The target was a DUF305 domain-containing protein from Actinomycetes. Its binding site was a largely helical surface bordered by loops, and the starting design was a 64-residue minibinder that met it with two helices.

Target sequence: MVPVDGGAAQVGGVSTSYNGWDTAMIVWLAPHDAVAGQMAGLAATRSRNSTVRAIAAATDTETQDRYLTLSRFATAWGQPAPSTDPDAASGHDHGGGTSESTNIDQLQKAPAAGFDKLFLTLMIGHHKAALPIARAAIDNGTNPQDKAFAAQVLSSQQAEITQMQKALAAL

Starting binder: MSEEEYEEFLEEFPRRLRREFSRYLRDNLGMSPEEQDEYLDRLAERIAEAEGVDVEEFLRYLRR

Modelled complex:
């Protein structure tokens, strides 16, 4: 008998067994990624740096693909589709303290000179903010698909932080 | 969810959420206690909504 992946029943390949930590992962990440996608959209129109534009394009694709996964989890768990409302991401922009303005607000107000530096700086902080929720799901979640997804998010966010730090240094 | 399961969830999960995250938020993201509380309140609100639990009641347990 081939072992099952940790759930009694599945919907769309996702176990229907989950806990509050699995819920935390999807409700937190959906609006967080929506903000990252909006930041990427600003860079796509404002940046003339080919590396920054490539990072923005990859971010746009990644956040769209991840939302499909989050939606599959919510469906399997009988939950509403997770919100992508930027207001639900309030506080996700802390990269090292209290901020009175959002990442989107800062980028929209940035002068053309310095836009790329601000974009990379804010996106690095934005990525770092996702690490605790992914770690919590890995450590405490009970849904095997969500735990595997959280591990991939942790790994990819860390790699992207490194990529953006290198791009920032090369400005 | 039965009333018993609902009360067990509220007695346990909100406080575990605070405990597990506070150290990480402080040590890795440099959040002050006030910033940690704001972060956790926003997260808890979304969890409560998704789980179908009363938001104000969930937050009350989170703050205990």
């Amino acid at each position: 008998m081939v072992p099952v992946d940790g759930g009694a029943a599945q919907v769309g390949g996702v176990s229907t067994s989950y806990n509050g930590w699995d819920t935390a992962m999807i409700v937190w990440l959906a609006p967080h990624d929506a903000v990252a996608g909006q930041m990427a959209g600003l860079a796509a129109t404002r940046s003339r740096n080919s590396t920054v534009r490539a990072i923005a394009a990859a971010t746009d694709t990644e956040t769209q693909d991840r939302y499909l996964t989050l939606s599959r989890f919510a469906t399997a768990w009988g939950q509403p589709a997770p919100s992508t409302d930027p207001d639900a991401a309030s506080g996700h922009d802390h990269g090292g303290g209290t901020s009175e303005s959002t990442n989107i607000d800062q980028l929209q107000k940035a002068p053309a000179a310095g836009f790329d530096k601000l974009f990379l700086t804010l996106m690095i902080g934005h990525h770092k903010a996702a690490l605790p929720i992914a770690r919590a799901a890995i450590d405490n979640g009970t849904n095997p698909q969500d735990k595997a997804f959280a591990a991939q998010v942790l790994s990819s966010q860390q790699a992207e932080i490194t990529q953006m730090q290198k791009a920032l240094a090369a400005l | 969810m039965s009333e018993e399961e609902y009360e067990e969830f509220l007695e346990e999960f909100p406080r575990r959420l605070r405990r597990e995250f506070s150290r990480y938020l402080r040590d890795n993201l440099g959040m002050s206690p006030e910033e940690q509380d704001e972060y956790l309140d926003r997260l808890a609100e979304r969890i409560a909504e998704a789980e179908g639990v009363d938001v104000e009641e969930f937050l009350r347990y989170l703050r205990r």

At the outset, the binder's first helix lay against the target's Trp21 and the patch around Pro132, while its second helix covered the target's Thr23, Ala24, Val27 and Trp28. Each mutant was a changed binder, made from the best design so far and compared with it. All structures and binding effects here were computed, not measured, and may be mistaken.

## Mutant 1

Here's the takeaway for Y39G with E51I: predicted binding deteriorated sharply. In the binder's second helix, Tyr39 had hydrogen-bonded to the target's Trp28, and Glu51 to its Thr23. Neither new side chain could make such a bond, and glycine tends to loosen helices. Either loss may have mattered, but no reliable binding arrangement emerged to inspect.

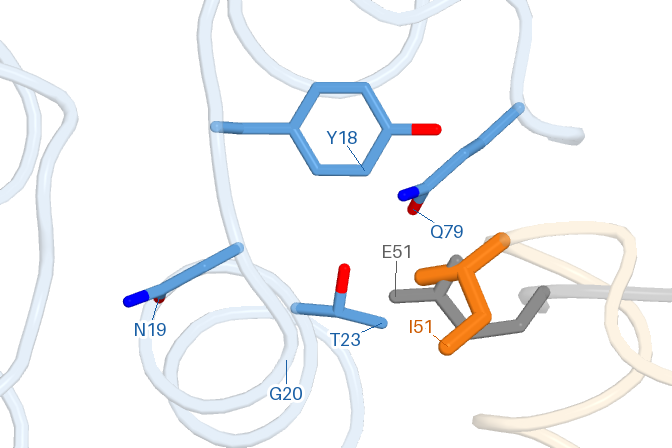
E51I near the target's Tyr18, Thr23 and Gln79, with the old side chain gray, the new one orange and target residues blue. These views use one predicted model apiece and draw its polar contacts as dashes; the text follows the consensus of the predictions, so the two can differ.

## Mutant 2

When F21D and L25M were applied, predicted binding went far down. The binder's Phe21 had nestled among the target's Trp21, Pro132, Ile133 and Ala136, whereas its Leu25 only grazed Pro132. The mutant could not be placed with confidence. Putting a charged aspartate in that greasy hollow was the likelier cause.

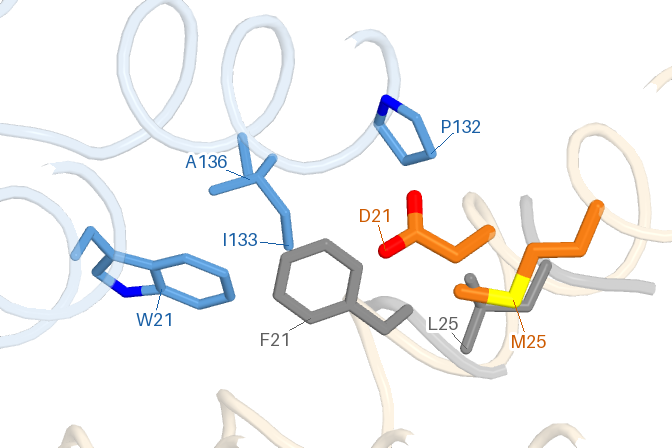
F21D and L25M with the target's Trp21, Pro132, Ile133 and Ala136.

## Mutant 3

Put simply, L29E, R42Y and R46Y made the binder stick much less tightly in the prediction, with no dependable fit. Its Leu29 had rested on the target's Ala129 and Pro132, its Arg42 on Ser90, and its Arg46 on Val27 and Ala88. Glutamate probably suited the first, nonpolar patch poorly, though the tyrosines could also have contributed.

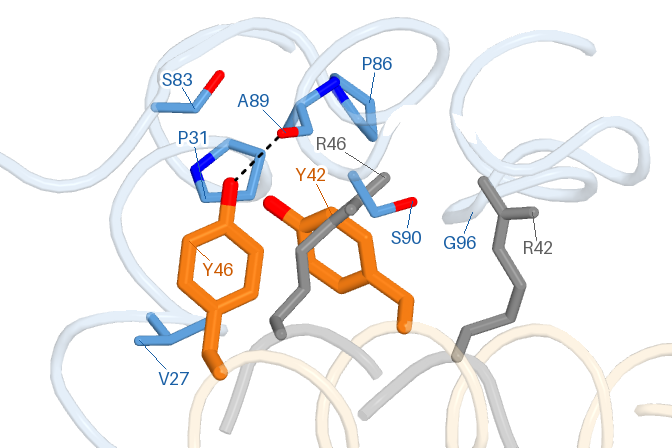
R42Y and R46Y with the target's Val27, Ala89 and Ser90.

## Mutant 4

For F13Q, R42P and R46W, the takeaway was a steep fall in predicted binding. The binder lost the Phe13 ring that had covered the target's Gly20 and Trp21, along with both arginines. Proline may also have kinked the second helix. With the complex left uncertain, these effects could not be separated.

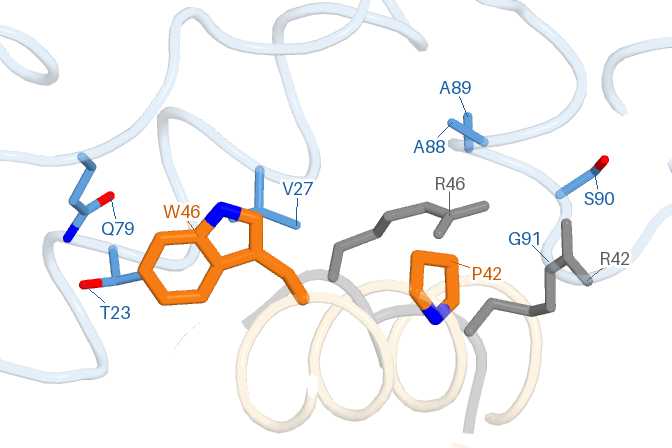
R42P and R46W with the target's Val27, Ala88 and Ser90.

## Mutant 5

With L17W, L25G and E35G applied, computed binding dropped heavily, and no convincing placement was found. The binder's Leu17 had leaned on the target's Trp21, where tryptophan may have been too bulky. The other two positions had scarcely reached the target, but a glycine in each helix could have weakened the fold.

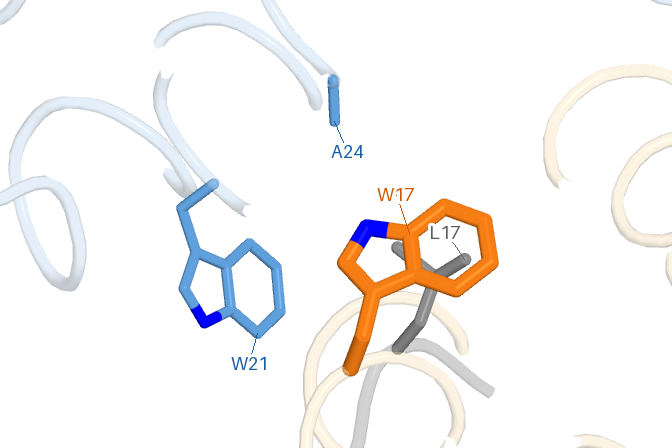
L17W beside the target's Trp21 and Ala24.

## Mutant 6

In short, N28I and L29M made the binder stick more tightly in the model. Near the end of its first helix, Asn28 had made no lasting contact, whereas Ile28 reached the target's Pro132. Met29 kept the leucine's contacts with the target's Ala129 and Pro132 and added Lys128. Broader nonpolar coverage plausibly explained the gain, and both mutations were carried forward.

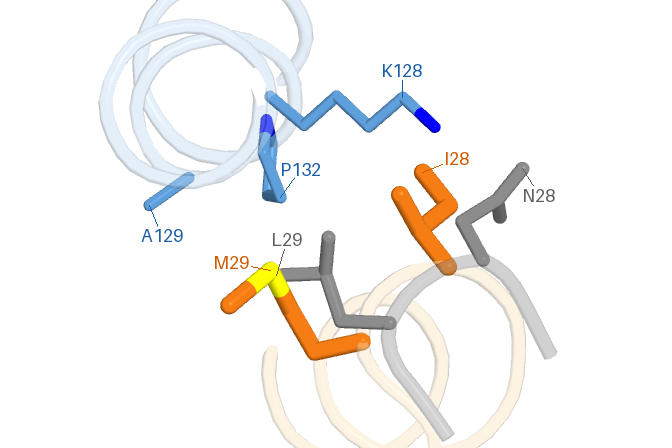
N28I and L29M against the target's Lys128, Ala129 and Pro132.

## Mutant 7

Here's the takeaway for Y24F, L43I and R46L: predicted binding deteriorated greatly. The binder settled in a different orientation. Its residue 24 left the target's Pro132 region and a hydrogen bond to Asp139 for Trp28, Pro31 and His32. Its residue 43 traded the target's Ala24 and Trp28 for Val27, and Leu46 lacked the arginine's bond to the target's Asp85 backbone. Which mutation drove the move was unclear.

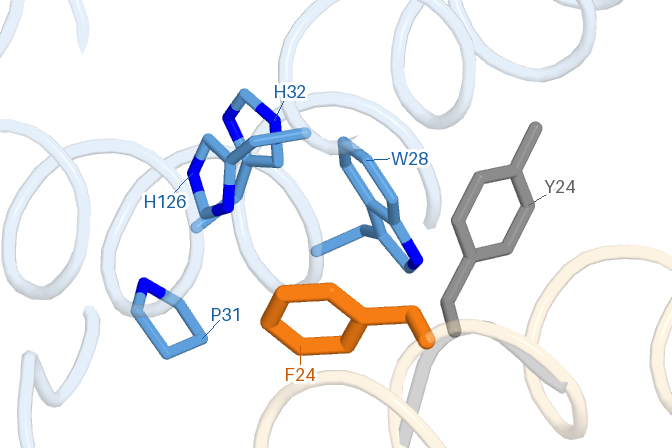
Y24F with the target's Trp28, Pro31 and His32, the old binder overlaid on the new pose.

## Mutant 8

Once E3P, R16Q and E51M were applied, predicted binding went up. The binder's Met51 gave up the glutamate's hydrogen bonds to the target's Tyr18 and Thr23 and instead lay across Tyr18, Gly20 and Thr23, suggesting that a flexible nonpolar chain suited this corner. Its Gln16 bonded to the target's Trp21, where the arginine had bonded to Asn140, and Pro3 made no steady contact.

Elsewhere, the binder's Ile47 gained the target's Thr23 and its Phe21 lost Ala136. All three mutations were kept, with the credit undivided.

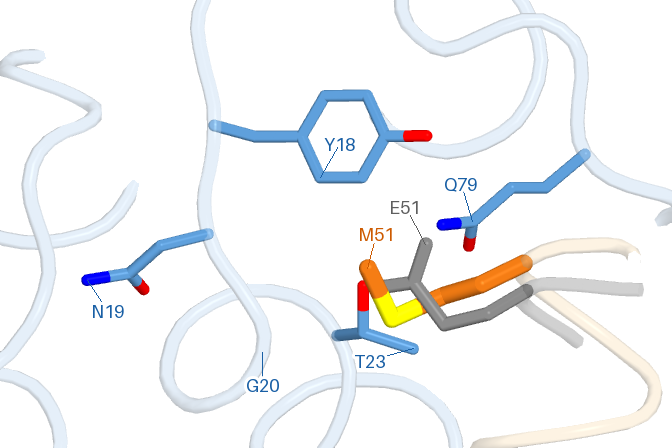
E51M among the target's Tyr18, Gly20 and Thr23.

## Mutant 9

Put simply, E20V, Y24E and P33E left the binder sticking about as before in the prediction. Its Val20 still touched the target's Trp21, Glu24 still touched Pro132, and residue 33 stayed out of contact. Its Leu25 and Ile28 picked up the target's Pro132 and Lys128, respectively. The Tyr24 ring thus seemed dispensable in this combination, but the mutations were not kept.

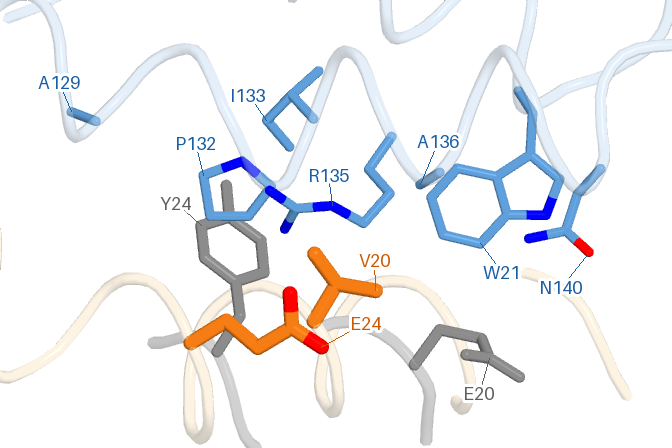
E20V and Y24E with the target's Trp21, Pro132 and Ala136.

## Mutant 10

The takeaway for E12T, E20V and Q36F was that predicted binding improved. Of these binder residues, only Val20 held a contact, offering the target's Trp21 a nonpolar neighbor in place of a charged one. The binder's Leu25 gained the target's Ala129, and its Ile28 gained Lys128 and Ala129. Meanwhile, its Gln16 lost the bond to the target's Trp21, and its Tyr39 stopped packing on Trp28 while still bonding to it.

E20V had also been in the neutral mutant 9, so the cause of the gain remained open. This became the best design so far.

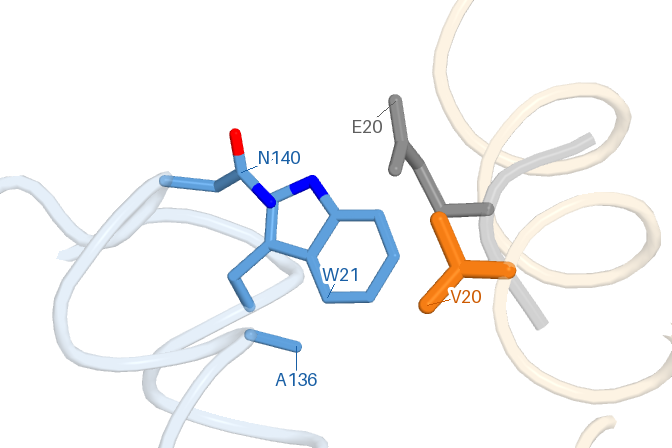
E20V with the target's Trp21, Ala136 and Asn140.

## Mutant 11

When L17M, F21L and Y24R were applied, modelled binding went down steeply. The binder shifted, and all three first-helix positions lost their hold: residue 17 on the target's Trp21, residue 21 on Trp21 and Ile133, and residue 24 on Pro132. Methionine and leucine are both nonpolar, so shape probably mattered here as well as greasiness.

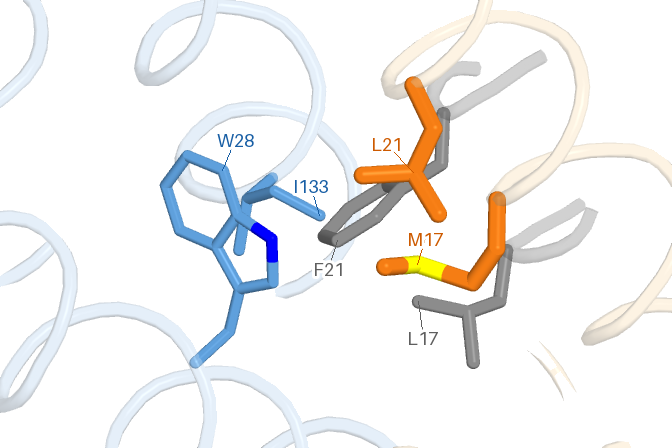
L17M and F21L with the target's Trp28 and Ile133, the old binder overlaid on the new pose.

## Mutant 12

Simply put, Y39N, L43M and I47V gave the binder a far weaker predicted grip. Its Asn39 bonded to the target's Gly91 backbone instead of Trp28. Its Met43 still met the target's Trp28, and Val47 exchanged Val27 for Trp28. The binder shifted, and its Leu25 and Ile28 lost the target's Ala129, with Ile28 also leaving Lys128. Reshaping the second helix's face seemingly unseated the first.

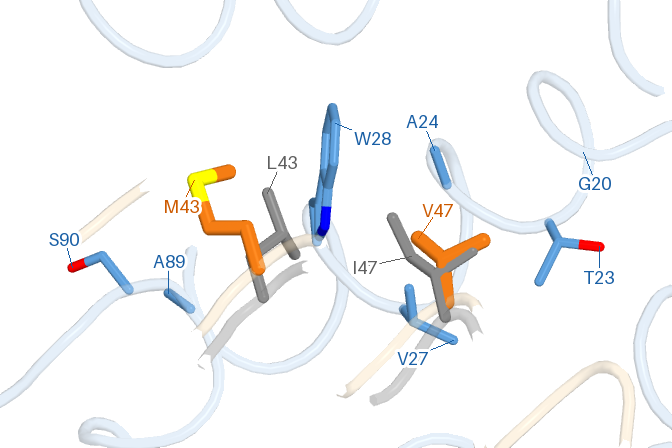
L43M and I47V with the target's Thr23, Ala24, Val27 and Trp28.

## Mutant 13

Here's the takeaway for I28R, R42Q and E45K: computed binding deteriorated badly. The binder's Ile28 had covered the target's Lys128, Ala129 and Pro132, but Arg28 merely brushed Lys128 and Pro132. Its Gln42 found the target's Gly91, and residue 45 remained out of contact. Lost packing and a positive charge beside the target's lysine were the likeliest explanations.

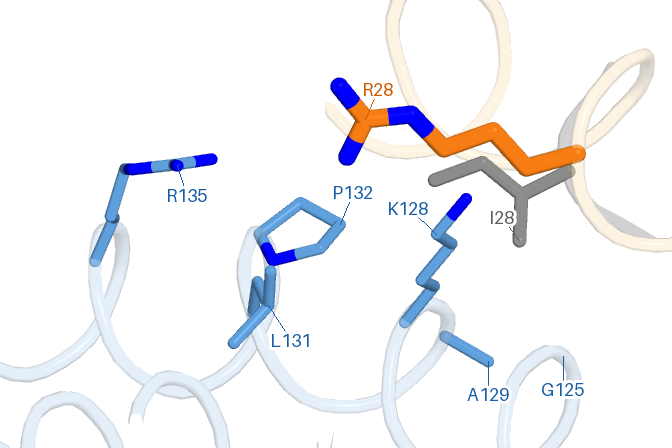
I28R near the target's Lys128, Ala129 and Pro132.

## Mutant 14

With Y24I, Y39A and L43Y applied, predicted binding fell a long way, leaving no trustworthy complex. The binder's Tyr24 had touched the target's Pro132, while its Tyr39 and Leu43 both engaged Trp28. Alanine removed the hydrogen bond to that tryptophan, and the larger Tyr43 may have crowded it.

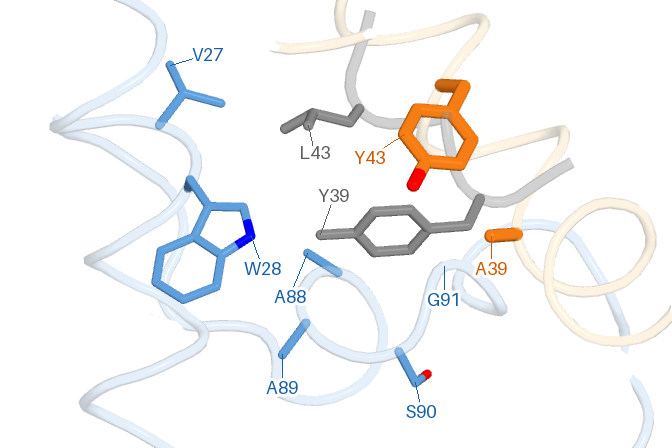
Y39A and L43Y near the target's Val27 and Trp28, the mutant overlaid on the earlier design's pose.

## Mutant 15

In plain terms, R46E and M51D made the binder stick far less tightly in the model, and its position became uncertain. Its Arg46 had rested on the target's Ala88, and its Met51 on Tyr18, Gly20 and Thr23. A short, charged aspartate probably could not cover that corner, and the added negative charge may have been unwelcome near the target's Asp85 and Asp93.

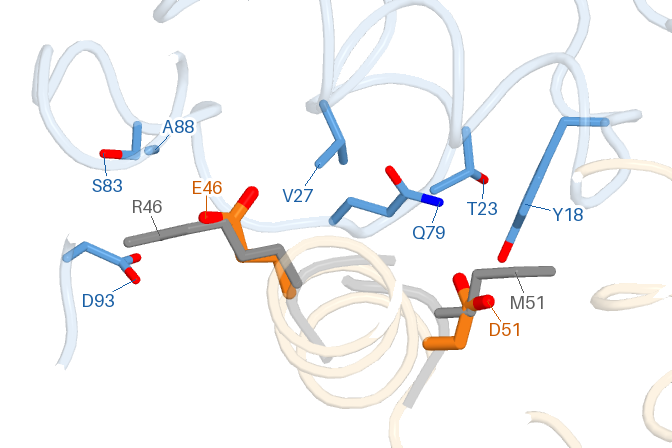
R46E and M51D with the target's Tyr18, Thr23 and Ala88, the mutant overlaid on the earlier design's pose.

## Mutant 16

For L17E, V20I and I28L, the takeaway was a large loss of predicted binding, with no credible arrangement. The binder's Leu17 and Val20 had flanked the target's Trp21, and its Ile28 had covered the Ala129 patch. Two of the swaps were conservative, so suspicion fell mainly on placing a glutamate against the target's tryptophan.

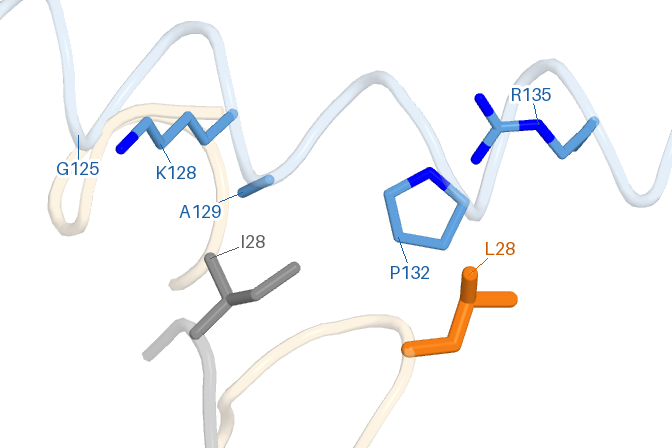
I28L near the target's Lys128, Ala129 and Pro132, the mutant overlaid on the earlier design's pose.

## Mutant 17

When V20Y, R42Y and R46N were applied, predicted binding stayed roughly flat. The binder's Tyr20 kept the target's Trp21, reached Pro132 and Ala136, and bonded to the Pro132 backbone. Its Tyr42 met the target's Ala89, while Asn46 lost Ala88 and only skimmed Val27. Gains and losses may have cancelled, and the best design so far was unchanged.

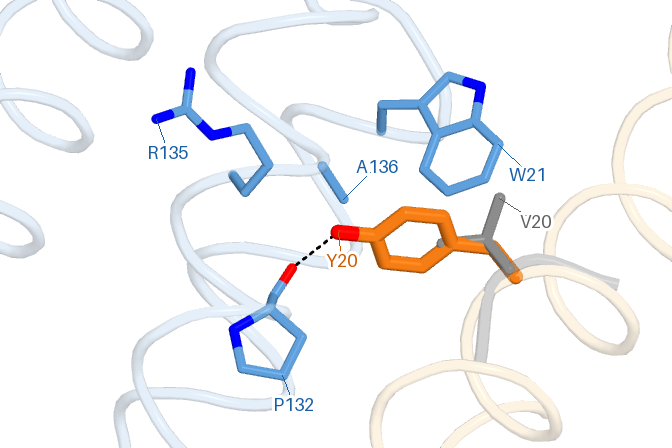
V20Y with the target's Trp21, Pro132 and Ala136.

## Mutant 18

Put simply, Y39E, R46E and A50R were predicted to make the binder stick much less tightly. Its Arg50 extended the alanine's contact with the target's Gln79 to Thr23 and Val27, bonding to Gln79 and the Pro80 backbone. However, its Glu39 lost the bond to the target's Trp28, and Glu46 moved from Ala88 to Val27. The binder shifted, taking its Leu25 off the target's Ala129. The new bonds apparently could not compensate.

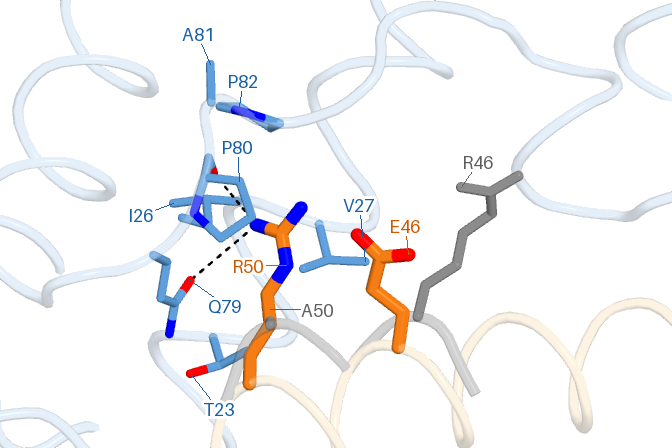
R46E and A50R with the target's Thr23, Val27, Gln79 and Pro80.

## Mutant 19

Here's the takeaway for L43P, R46L and A50V: predicted binding deteriorated severely. These second-helix residues had touched the target's Trp28, Ala88 and Gln79, respectively, and the mutant had no reliable placement. Proline probably did the most harm, by both removing the leucine and disrupting the helix.

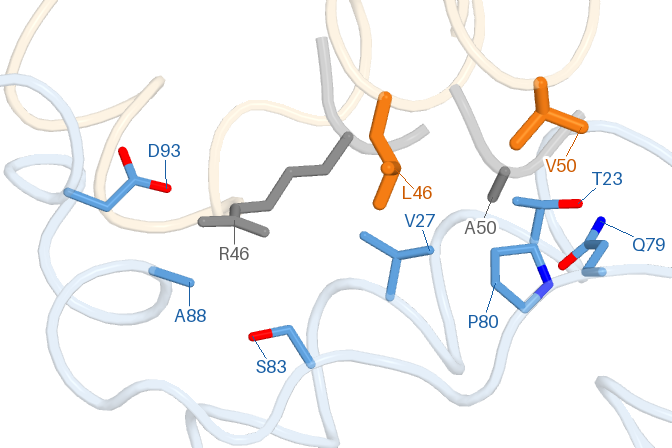
R46L and A50V with the target's Val27, Gln79 and Ala88, the mutant overlaid on the earlier design's pose.

## What the predictions favored

The best design overall was mutant 10, carrying E3P, E12T, R16Q, E20V, N28I, L29M, Q36F and E51M. Its interface was modelled with confidence, and its predicted binding was far better than the starting design's.

Final binder: MSPEEYEEFLETFPRQLRRVFSRYLRDIMGMSPEEFDEYLDRLAERIAEAMGVDVEEFLRYLRR

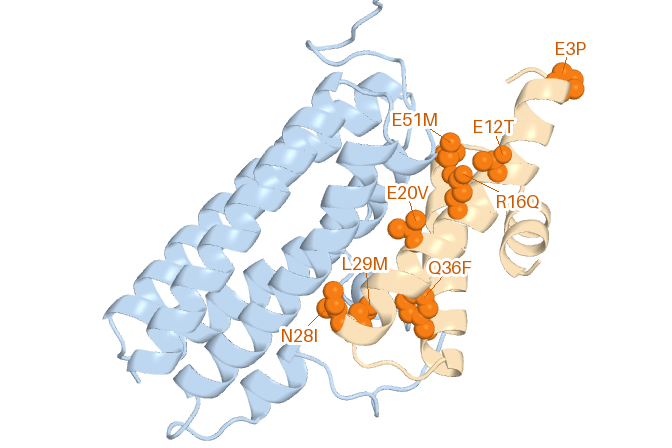
The final complex, with the target pale blue, the binder pale orange and side chains that differ from the start as orange spheres.

Because mutations always came in groups, the preferences at single positions remained inferences. On the binder's first helix, the predictions favored nonpolar Phe13, Leu17, Val20 and Phe21 around the target's Trp21, with Phe21 also reaching Ile133. They favored Leu25 and Ile28 over the target's Ala129 patch. Met29 arrived with an improvement but was not among the final contacts.

On the second helix, they favored Tyr39 hydrogen-bonding to the target's Trp28, with Leu43 packed against the same ring. Nonpolar Ile47 covered the target's Thr23, Ala24 and Val27, small Ala50 sat by Gln79, and flexible Met51 spanned Tyr18, Gly20 and Thr23. Binder positions 20, 24, 42 and 46 accepted quite different side chains in some combinations.

The predictions argued against charges at binder positions 17, 21 and 28, aspartate at 51, and glycine or proline in the middle of the contacting helices. Every mutant that replaced Leu17, Phe21, Tyr39 or Leu43 was predicted to bind far worse, which made those the residues to preserve first.